Let's begin with a glutamine. It sat on a helix of our target, a bacterial DUF1330 domain-containing protein, and the starting nanobody cradled it with a tyrosine, an asparagine and a tryptophan. Nothing here was measured; every structure and every outcome was predicted.

The target was this: MPAYFIVEVHVTNPEPYAAYRDLATASVARHGGRFLARGGAVTALEGDWQPERFVIIEFPSVDAAKAFYTSADYQEALQVRLANSVGKAFIVEGYSPPM

The starting nanobody was this: QVQLVESGGGLVQAGGSLRLSCAASGFTFRIYQMAWYRQAPGKEREWVAAIFIGIEETRYADSVKGRFTISRDNAKNTVYLQMNSLKPEDTAVYYCNVNADDPYGFVEAYWGQGTQVTVSA

Co-folded model of the target and the binder:
Amino acid sequence: MPAYFIVEVHVTNPEPYAAYRDLATASVARHGGRFLARGGAVTALEGDWQPERFVIIEFPSVDAAKAFYTSADYQEALQVRLANSVGKAFIVEGYSPPM
Amino acid sequence: QVQLVESGGGLVQAGGSLRLSCAASGFTFRIYQMAWYRQAPGKEREWVAAIFIGIEETRYADSVKGRFTISRDNAKNTVYLQMNSLKPEDTAVYYCNVNADDPYGFVEAYWGQGTQVTVSA
Repeated sequence: MPAYFIVEVHVTNPEPYAAYRDLATASVARHGGRFLARGGAVTALEGDWQPERFVIIEFPSVDAAKAFYTSADYQEALQVRLANSVGKAFIVEGYSPPM
Repeated sequence: QVQLVESGGGLVQAGGSLRLSCAASGFTFRIYQMAWYRQAPGKEREWVAAIFIGIEETRYADSVKGRFTISRDNAKNTVYLQMNSLKPEDTAVYYCNVNADDPYGFVEAYWGQGTQVTVSA
């Protein structure tokens, strides 16, 4: 069952944040992930919520997404992200409708 | 006010042991992970070990696996790094790191001042 690593961020320091994007691209590929959304335009429909940058990465499983997040290479990238942005991140399990 | 205070560093001979402590205070919001990093002279800071609280897992850099153990005392809000079988290559300033919510619900990284570990041949 696939899982989705989701990040909402406001970038505070764009130039150093670009280094995170490169590190994250490499780490996502190494851990079997696929970008589904990466800072694309957001159309707000309901709620008092205006996200600036939204990233969705598909992994083959919850365990794969956890392994990515807890890996040495992503943890080093994460510190660049946290130093140059503010945001939230989570993993959500995919849905397979009943037949 | 959030504070992270490291202690337990020092000079030790190769093969010896040290236990680093990091006392975390002023955290009123959710803590997601507690970690140790190190920086040797002339090197980039590198990740050493972490406790991932929501996942309930620990992870270690390959260079320290089997020699270092990270642990947490929830009652004291303290994270430890037990460092065994120390090598001269472990010489570095060790930094405590905590990723936790800020008052606005965004995750921030917090850092201690560092504690020096020197391993002599």

I'll number each chain sequentially, without an antibody numbering scheme. That glutamine was the target's Q79, held by the binder's Y37, N97 and W111. Nearby, framework residue W47 lay against target A72, Q75 and E76, while CDR3 reached over to a target strand, V86 to K88. A script chose the mutations, always applying them to the best design so far.

The first mutant was N97D/G105I. In CDR3, N97 had hydrogen-bonded to target Q79, and G105 had grazed target K88. Predicted binding seemed far weaker than for the starting design. No reliable pose emerged, so I can only suggest that a new charge, or bulk in place of a flexible glycine, upset the fit.

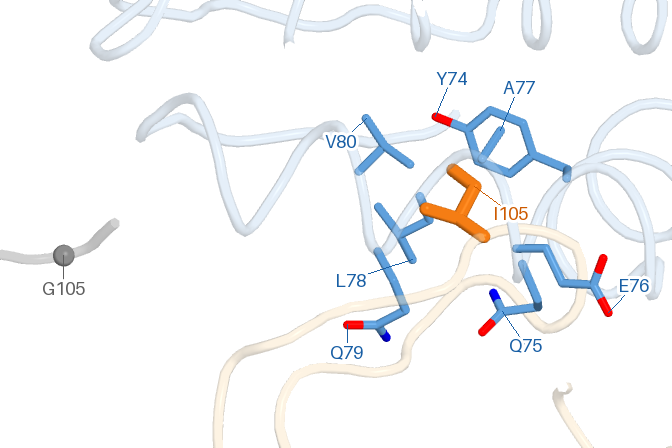
G105I is overlaid on the earlier pose near target Y74 to V80, with the old residue gray, the new one orange and the target blue. Each close-up shows one of several predicted models, with close polar atoms joined by dashes; the text goes by what most predictions agree on, which may be fewer bonds.

Next came Q33E/V107L. Q33, in CDR1, had hydrogen-bonded to target Y69 and Q75; V107 had touched target L82 and paired its backbone with G87. Think of this pair as a large predicted downgrade. The complex could not be placed with confidence. Glutamate lacks glutamine's amide donor, which may have mattered, though the longer leucine could also have interfered.

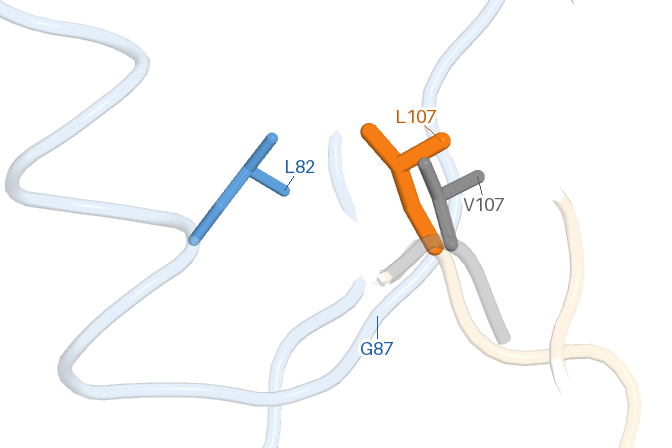
V107L is overlaid on the earlier pose beside target L82 and G87.

F106W/V107T changed that same valine along with F106, which had rested on target V86, G87 and K88. All told, this mutant was predicted to bind more strongly, and it became the best design so far. W106 kept those contacts and also reached target E8. T107 preserved valine's contacts, while binder N99 eased off target L82. The larger ring plausibly covered the strands better, but either mutation could have contributed.

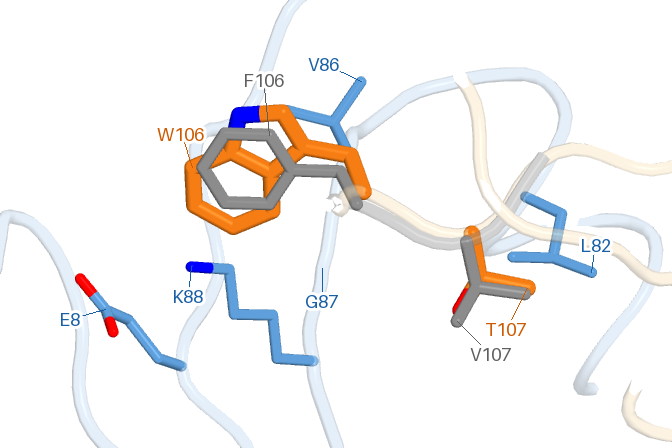
F106W/V107T appears with target E8, L82, V86, G87 and K88.

On that background came Q33S/I55D. Q33 had bonded to target Y69 and Q75, and I55, in CDR2, had leaned on target K66. The predicted direction for binding was steeply downward, with no dependable pose. Serine may have been too short to reach, and aspartate, despite the nearby lysine, gave up a nonpolar surface.

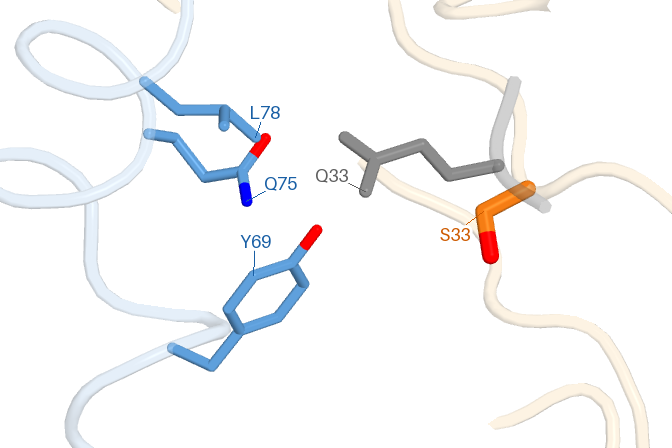
Q33S is overlaid on the earlier pose near target Y69, Q75 and L78.

In E57R/N99Q, the old glutamate had no lasting target contact, and the asparagine only brushed target L78, Q79 and L82. In simulations, this mutant bound far less favorably than the best design so far. Its placement was uncertain, and those sparse contacts didn't explain the drop.

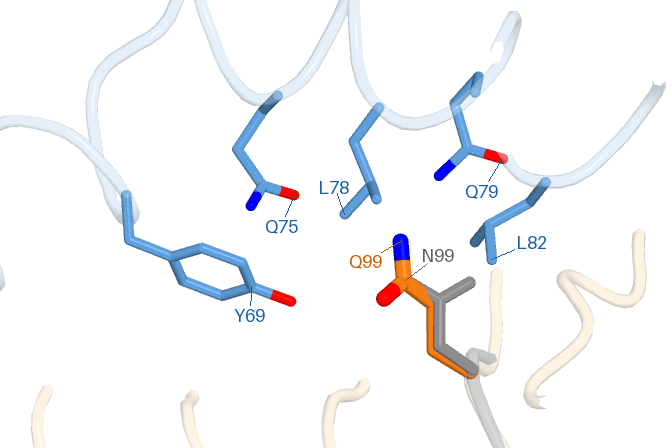
N99Q is overlaid on the earlier pose near target L78, Q79 and L82.

R59H/N97D replaced an arginine that had touched and hydrogen-bonded to target T70, and the asparagine bonded to target Q79. Computed binding seemed far weaker than for the best design so far. H59 still touched T70 without the bond, and D97 had no steady partner. Losing polar contacts at both positions was a plausible cause.

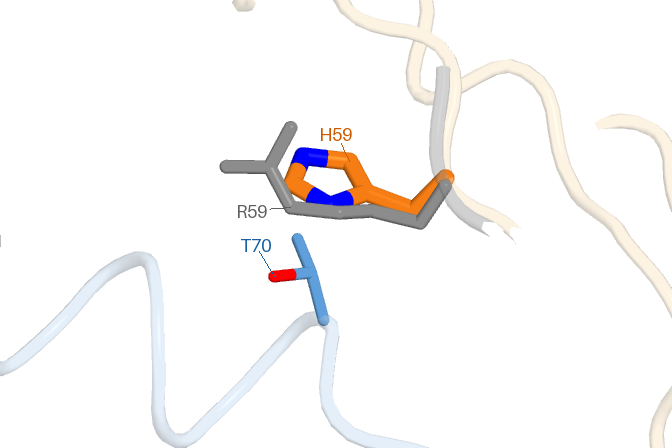
R59H is shown beside target T70.

With I55L/A109G, the old side chains had rested on target K66 and L82, respectively. Think of this one as a severe downgrade in modelled binding. There was no trustworthy pose to inspect. Glycine removed a methyl group and may have loosened CDR3, though leucine's different branching was also in play.

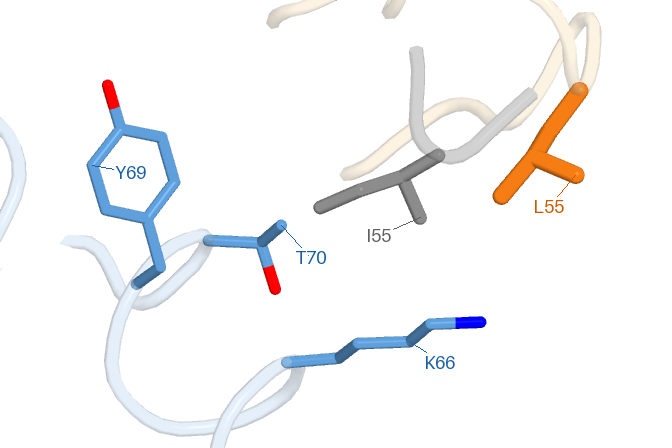
I55L is overlaid on the earlier pose near target K66, Y69 and T70.

Q33F/G105S altered the partner of target Y69 and Q75, and the glycine skimming target K88. All told, the mutant was expected to bind much more weakly. F33 touched target L78 but made neither hydrogen bond, S105 found no stable contact, and W106 lost target E8. Nonpolar contact was apparently a poor substitute for the amide.

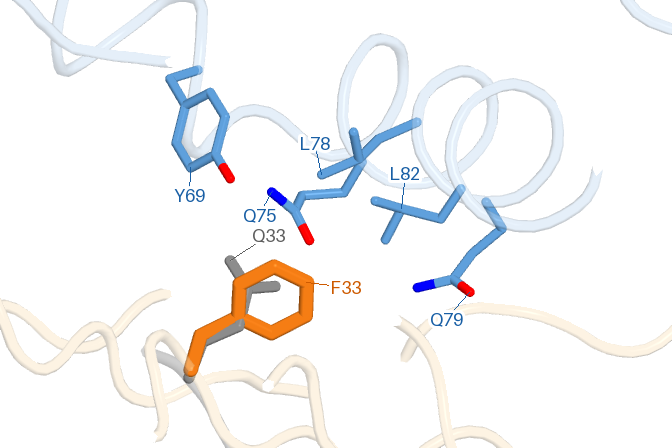
Q33F appears among target Y69, Q75, L78, Q79 and L82.

Q33W/G105L put larger side chains at those two positions, again facing target Y69, Q75 and K88. Predicted binding went sharply downward, and no convincing pose formed. Crowding was possible. Every replacement of Q33 had now fared badly, which pointed toward the glutamine, although each had come with another mutation.

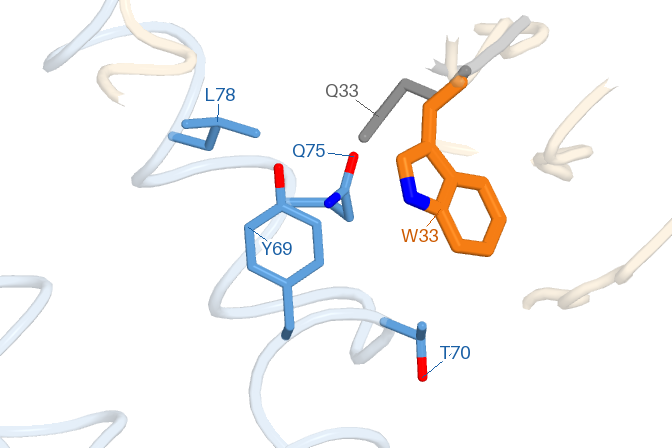
Q33W is overlaid on the earlier pose near target Y69, T70, Q75 and L78.

I55Y/W106F changed the isoleucine on target K66 and the tryptophan spanning target E8 and V86 to K88. In simulations, it bound far less favorably, without a well-defined pose. Since phenylalanine had been accommodated in the starting design, I suspected the bulky tyrosine, perhaps compounded by the smaller ring at 106.

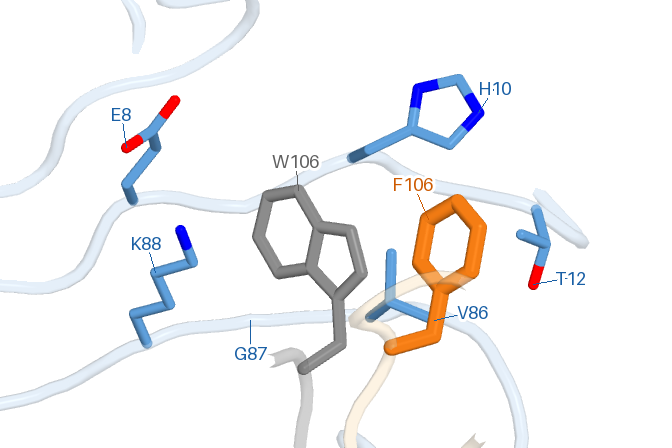
W106F is overlaid on the earlier pose near target E8, V86, G87 and K88.

Then came Y32N/N99L. Y32 had no steady target partner, and N99 lay at the fringe of target L78, Q79 and L82. Predicted binding seemed stronger, and both mutations were carried forward. L99 settled against L82, the backbone of binder Y104 gained a hydrogen bond to target K88, and Q33 lost its bond to target Y69. Leucine against leucine made chemical sense, but an indirect effect of N32 was also possible.

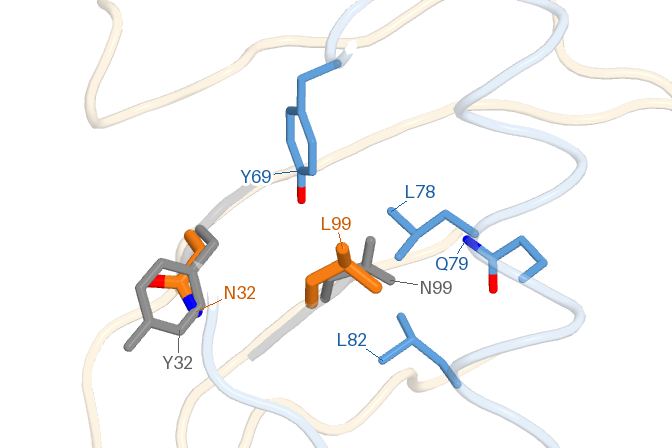
Y32N/N99L appears with target Y69, L78, Q79 and L82.

N97D/L99M changed the partners of target Q79 and L82. Think of it as a predicted downgrade. D97 kept the hydrogen bond, and M99 touched both L78 and L82. Elsewhere, however, I55 left target K66, and T107 lost an additional hydrogen bond it had by then formed to the backbone of target G87. The interface may have shifted to accommodate the pair.

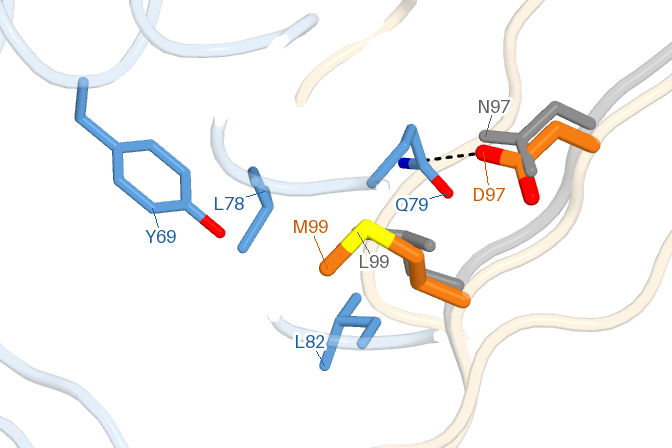
N97D/L99M is shown with target Y69, L78, Q79 and L82.

In R59I/Y104W, the arginine had bonded to target T70, and the tyrosine's backbone to target K88. All told, the mutant was computed to bind more weakly. I59 touched T70 without a hydrogen bond, and W104 only skimmed K88. Either change could have contributed, with the larger ring perhaps displacing the loop.

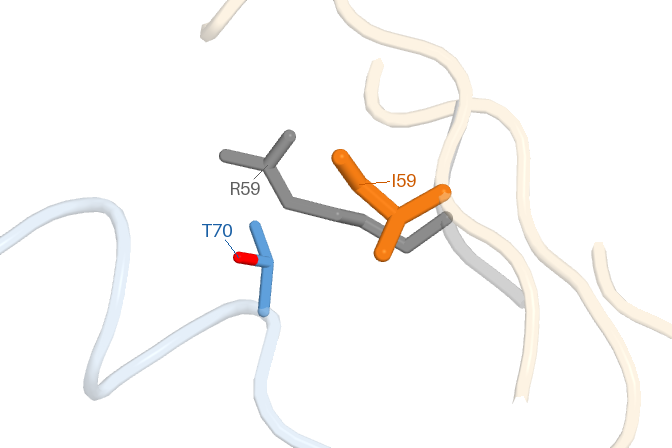
R59I is shown beside target T70.

F52W/R59K replaced a CDR2 ring lying on target Y69, T70 and Q75, plus the arginine on T70. The modelled direction for binding was downward. K59 preserved arginine's contacts, but W52 lost Y69, and I55 lost target K66. That suggested the bigger ring sat awkwardly against the helical surface.

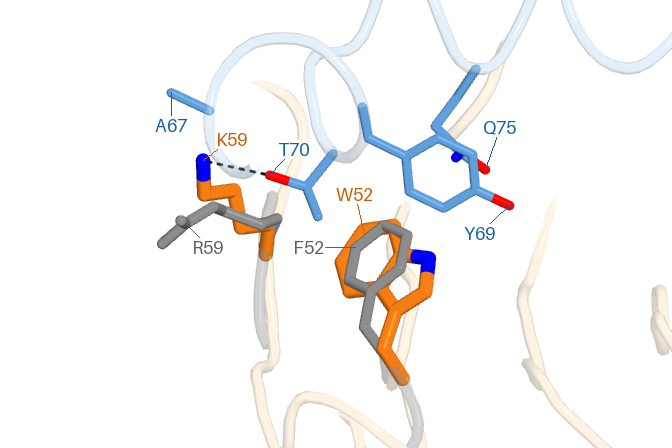
F52W/R59K appears with target A67, Y69, T70 and Q75.

I55L/Y104R changed the residues meeting target K66 and K88. In simulations, it bound about as favorably as the best design so far, which stayed in place. L55 still touched K66, R104 scarcely reached K88, and T107 lost its additional bond to target G87. Leucine thus looked tolerable at 55, casting suspicion on A109G in the earlier pairing.

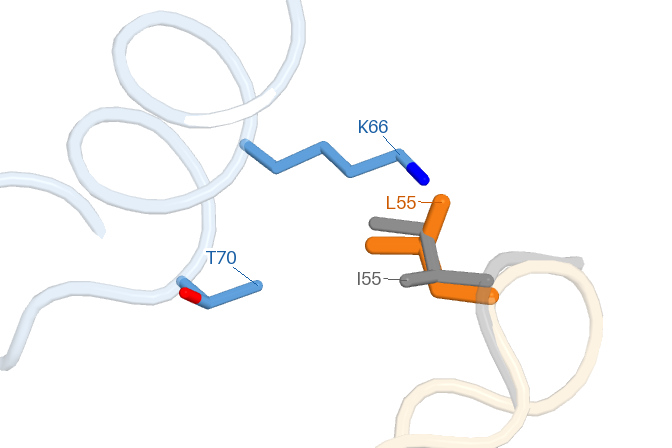
I55L is shown with target K66 and T70.

For T58I/Y104S, the threonine had no persistent target contact, while the tyrosine had its backbone bond to target K88. Predicted binding seemed about level, so neither mutation was kept. I58 remained uninvolved and S104 retained the bond, though T107 again lost its additional one. A backbone interaction apparently needed no aromatic side chain.

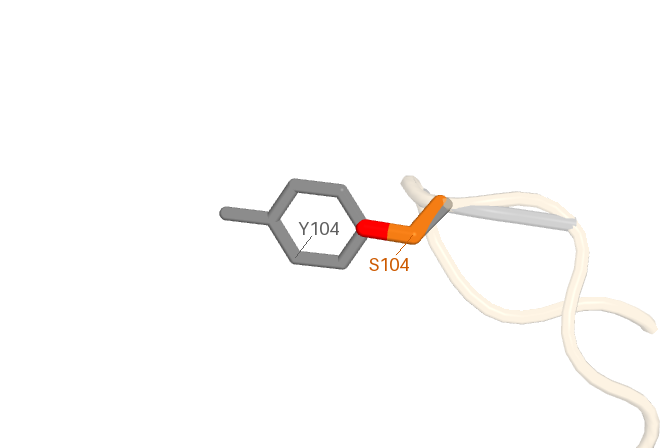
Y104S is shown with no target residue close enough to draw.

R59Y/Y104E revisited the hydrogen-bonding partners of target T70 and K88. Think of this pair as roughly neutral in the predictions; it was not adopted. Y59 lay against T70 without bonding, and E104 kept the backbone bond to K88. Arginine's hydrogen bond therefore looked dispensable here, unless glutamate's charge near the lysine offset its loss.

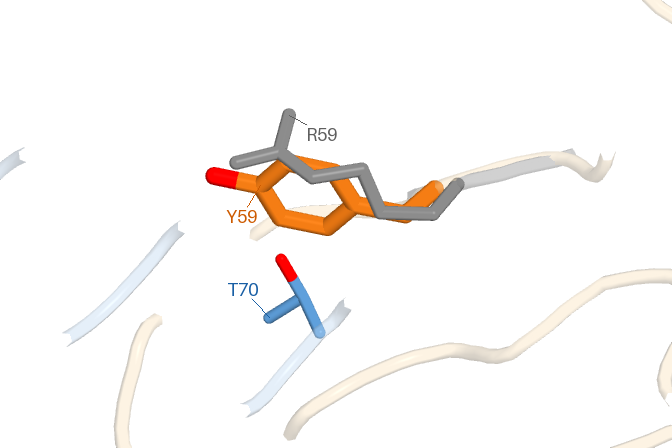
R59Y is shown beside target T70.

F52M/T107V changed the ring on target Y69, T70 and Q75, and the threonine engaging target L82 and G87. All told, predicted binding was far weaker. M52 lost Y69, V107 kept only its backbone pairing with G87, and Y104 lost its bond to target K88. Both the helical and strand contacts seemed to loosen, so I couldn't blame one mutation.

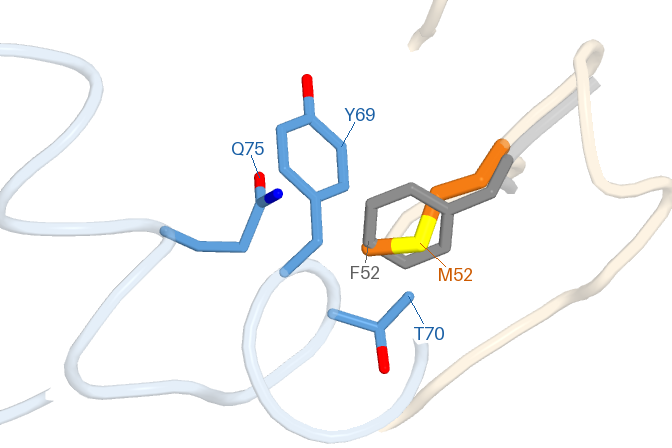
F52M appears with target Y69, T70 and Q75.

L99N/D101A replaced the leucine on target L82 and an aspartate with no regular target contact. Predicted binding moved in neither direction to speak of, and the design stayed as it was. N99 still touched L82, and A101 remained uninvolved. This cautioned against crediting leucine alone for the gain from Y32N/N99L.

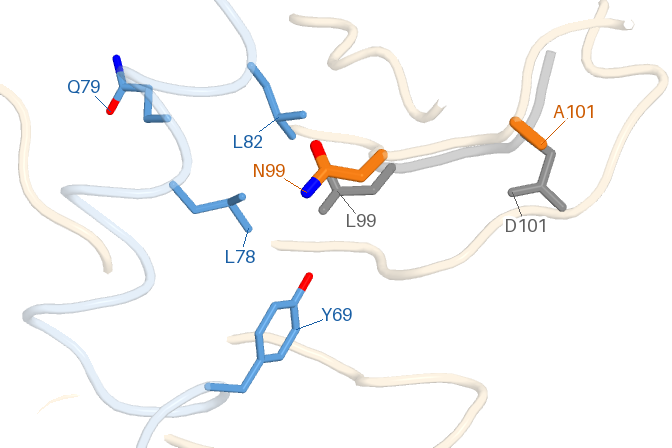
L99N/D101A is shown with target Y69, L78, Q79 and L82.

The best design overall, then, was Y32N/N99L/F106W/V107T, predicted to bind far better than the start, with a confidently modelled interface.

Its sequence was this: QVQLVESGGGLVQAGGSLRLSCAASGFTFRINQMAWYRQAPGKEREWVAAIFIGIEETRYADSVKGRFTISRDNAKNTVYLQMNSLKPEDTAVYYCNVLADDPYGWTEAYWGQGTQVTVSA

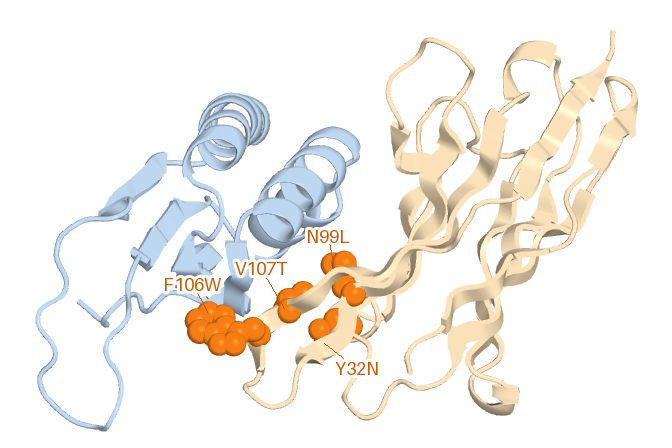
The whole final complex shows the target in pale blue, the binder in pale orange and Y32N/N99L/F106W/V107T as orange spheres.

So what did this target want? Along its helices, the predictions favored neutral amides on the binder, Q33 facing target Q75 and N97 facing target Q79. The framework aromatics Y37, W47 and W111 lay alongside and were never varied. Phenylalanine suited position 52, isoleucine or leucine suited 55, and arginine served at 59, with tyrosine tolerated in one pairing.

Toward the strands, the predictions favored a broad tryptophan at binder position 106 and a threonine at 107 bonding to target G87, with A109 and either leucine or asparagine at 99 against target L82. Position 104 accepted quite varied side chains.

Because the mutations came in pairs, the warnings remain inferences. The predictions favored designs that avoided replacing Q33, putting aspartate at 97, exchanging the ring at 52, placing an acid or a bulky ring at 55, or trimming 109 to glycine.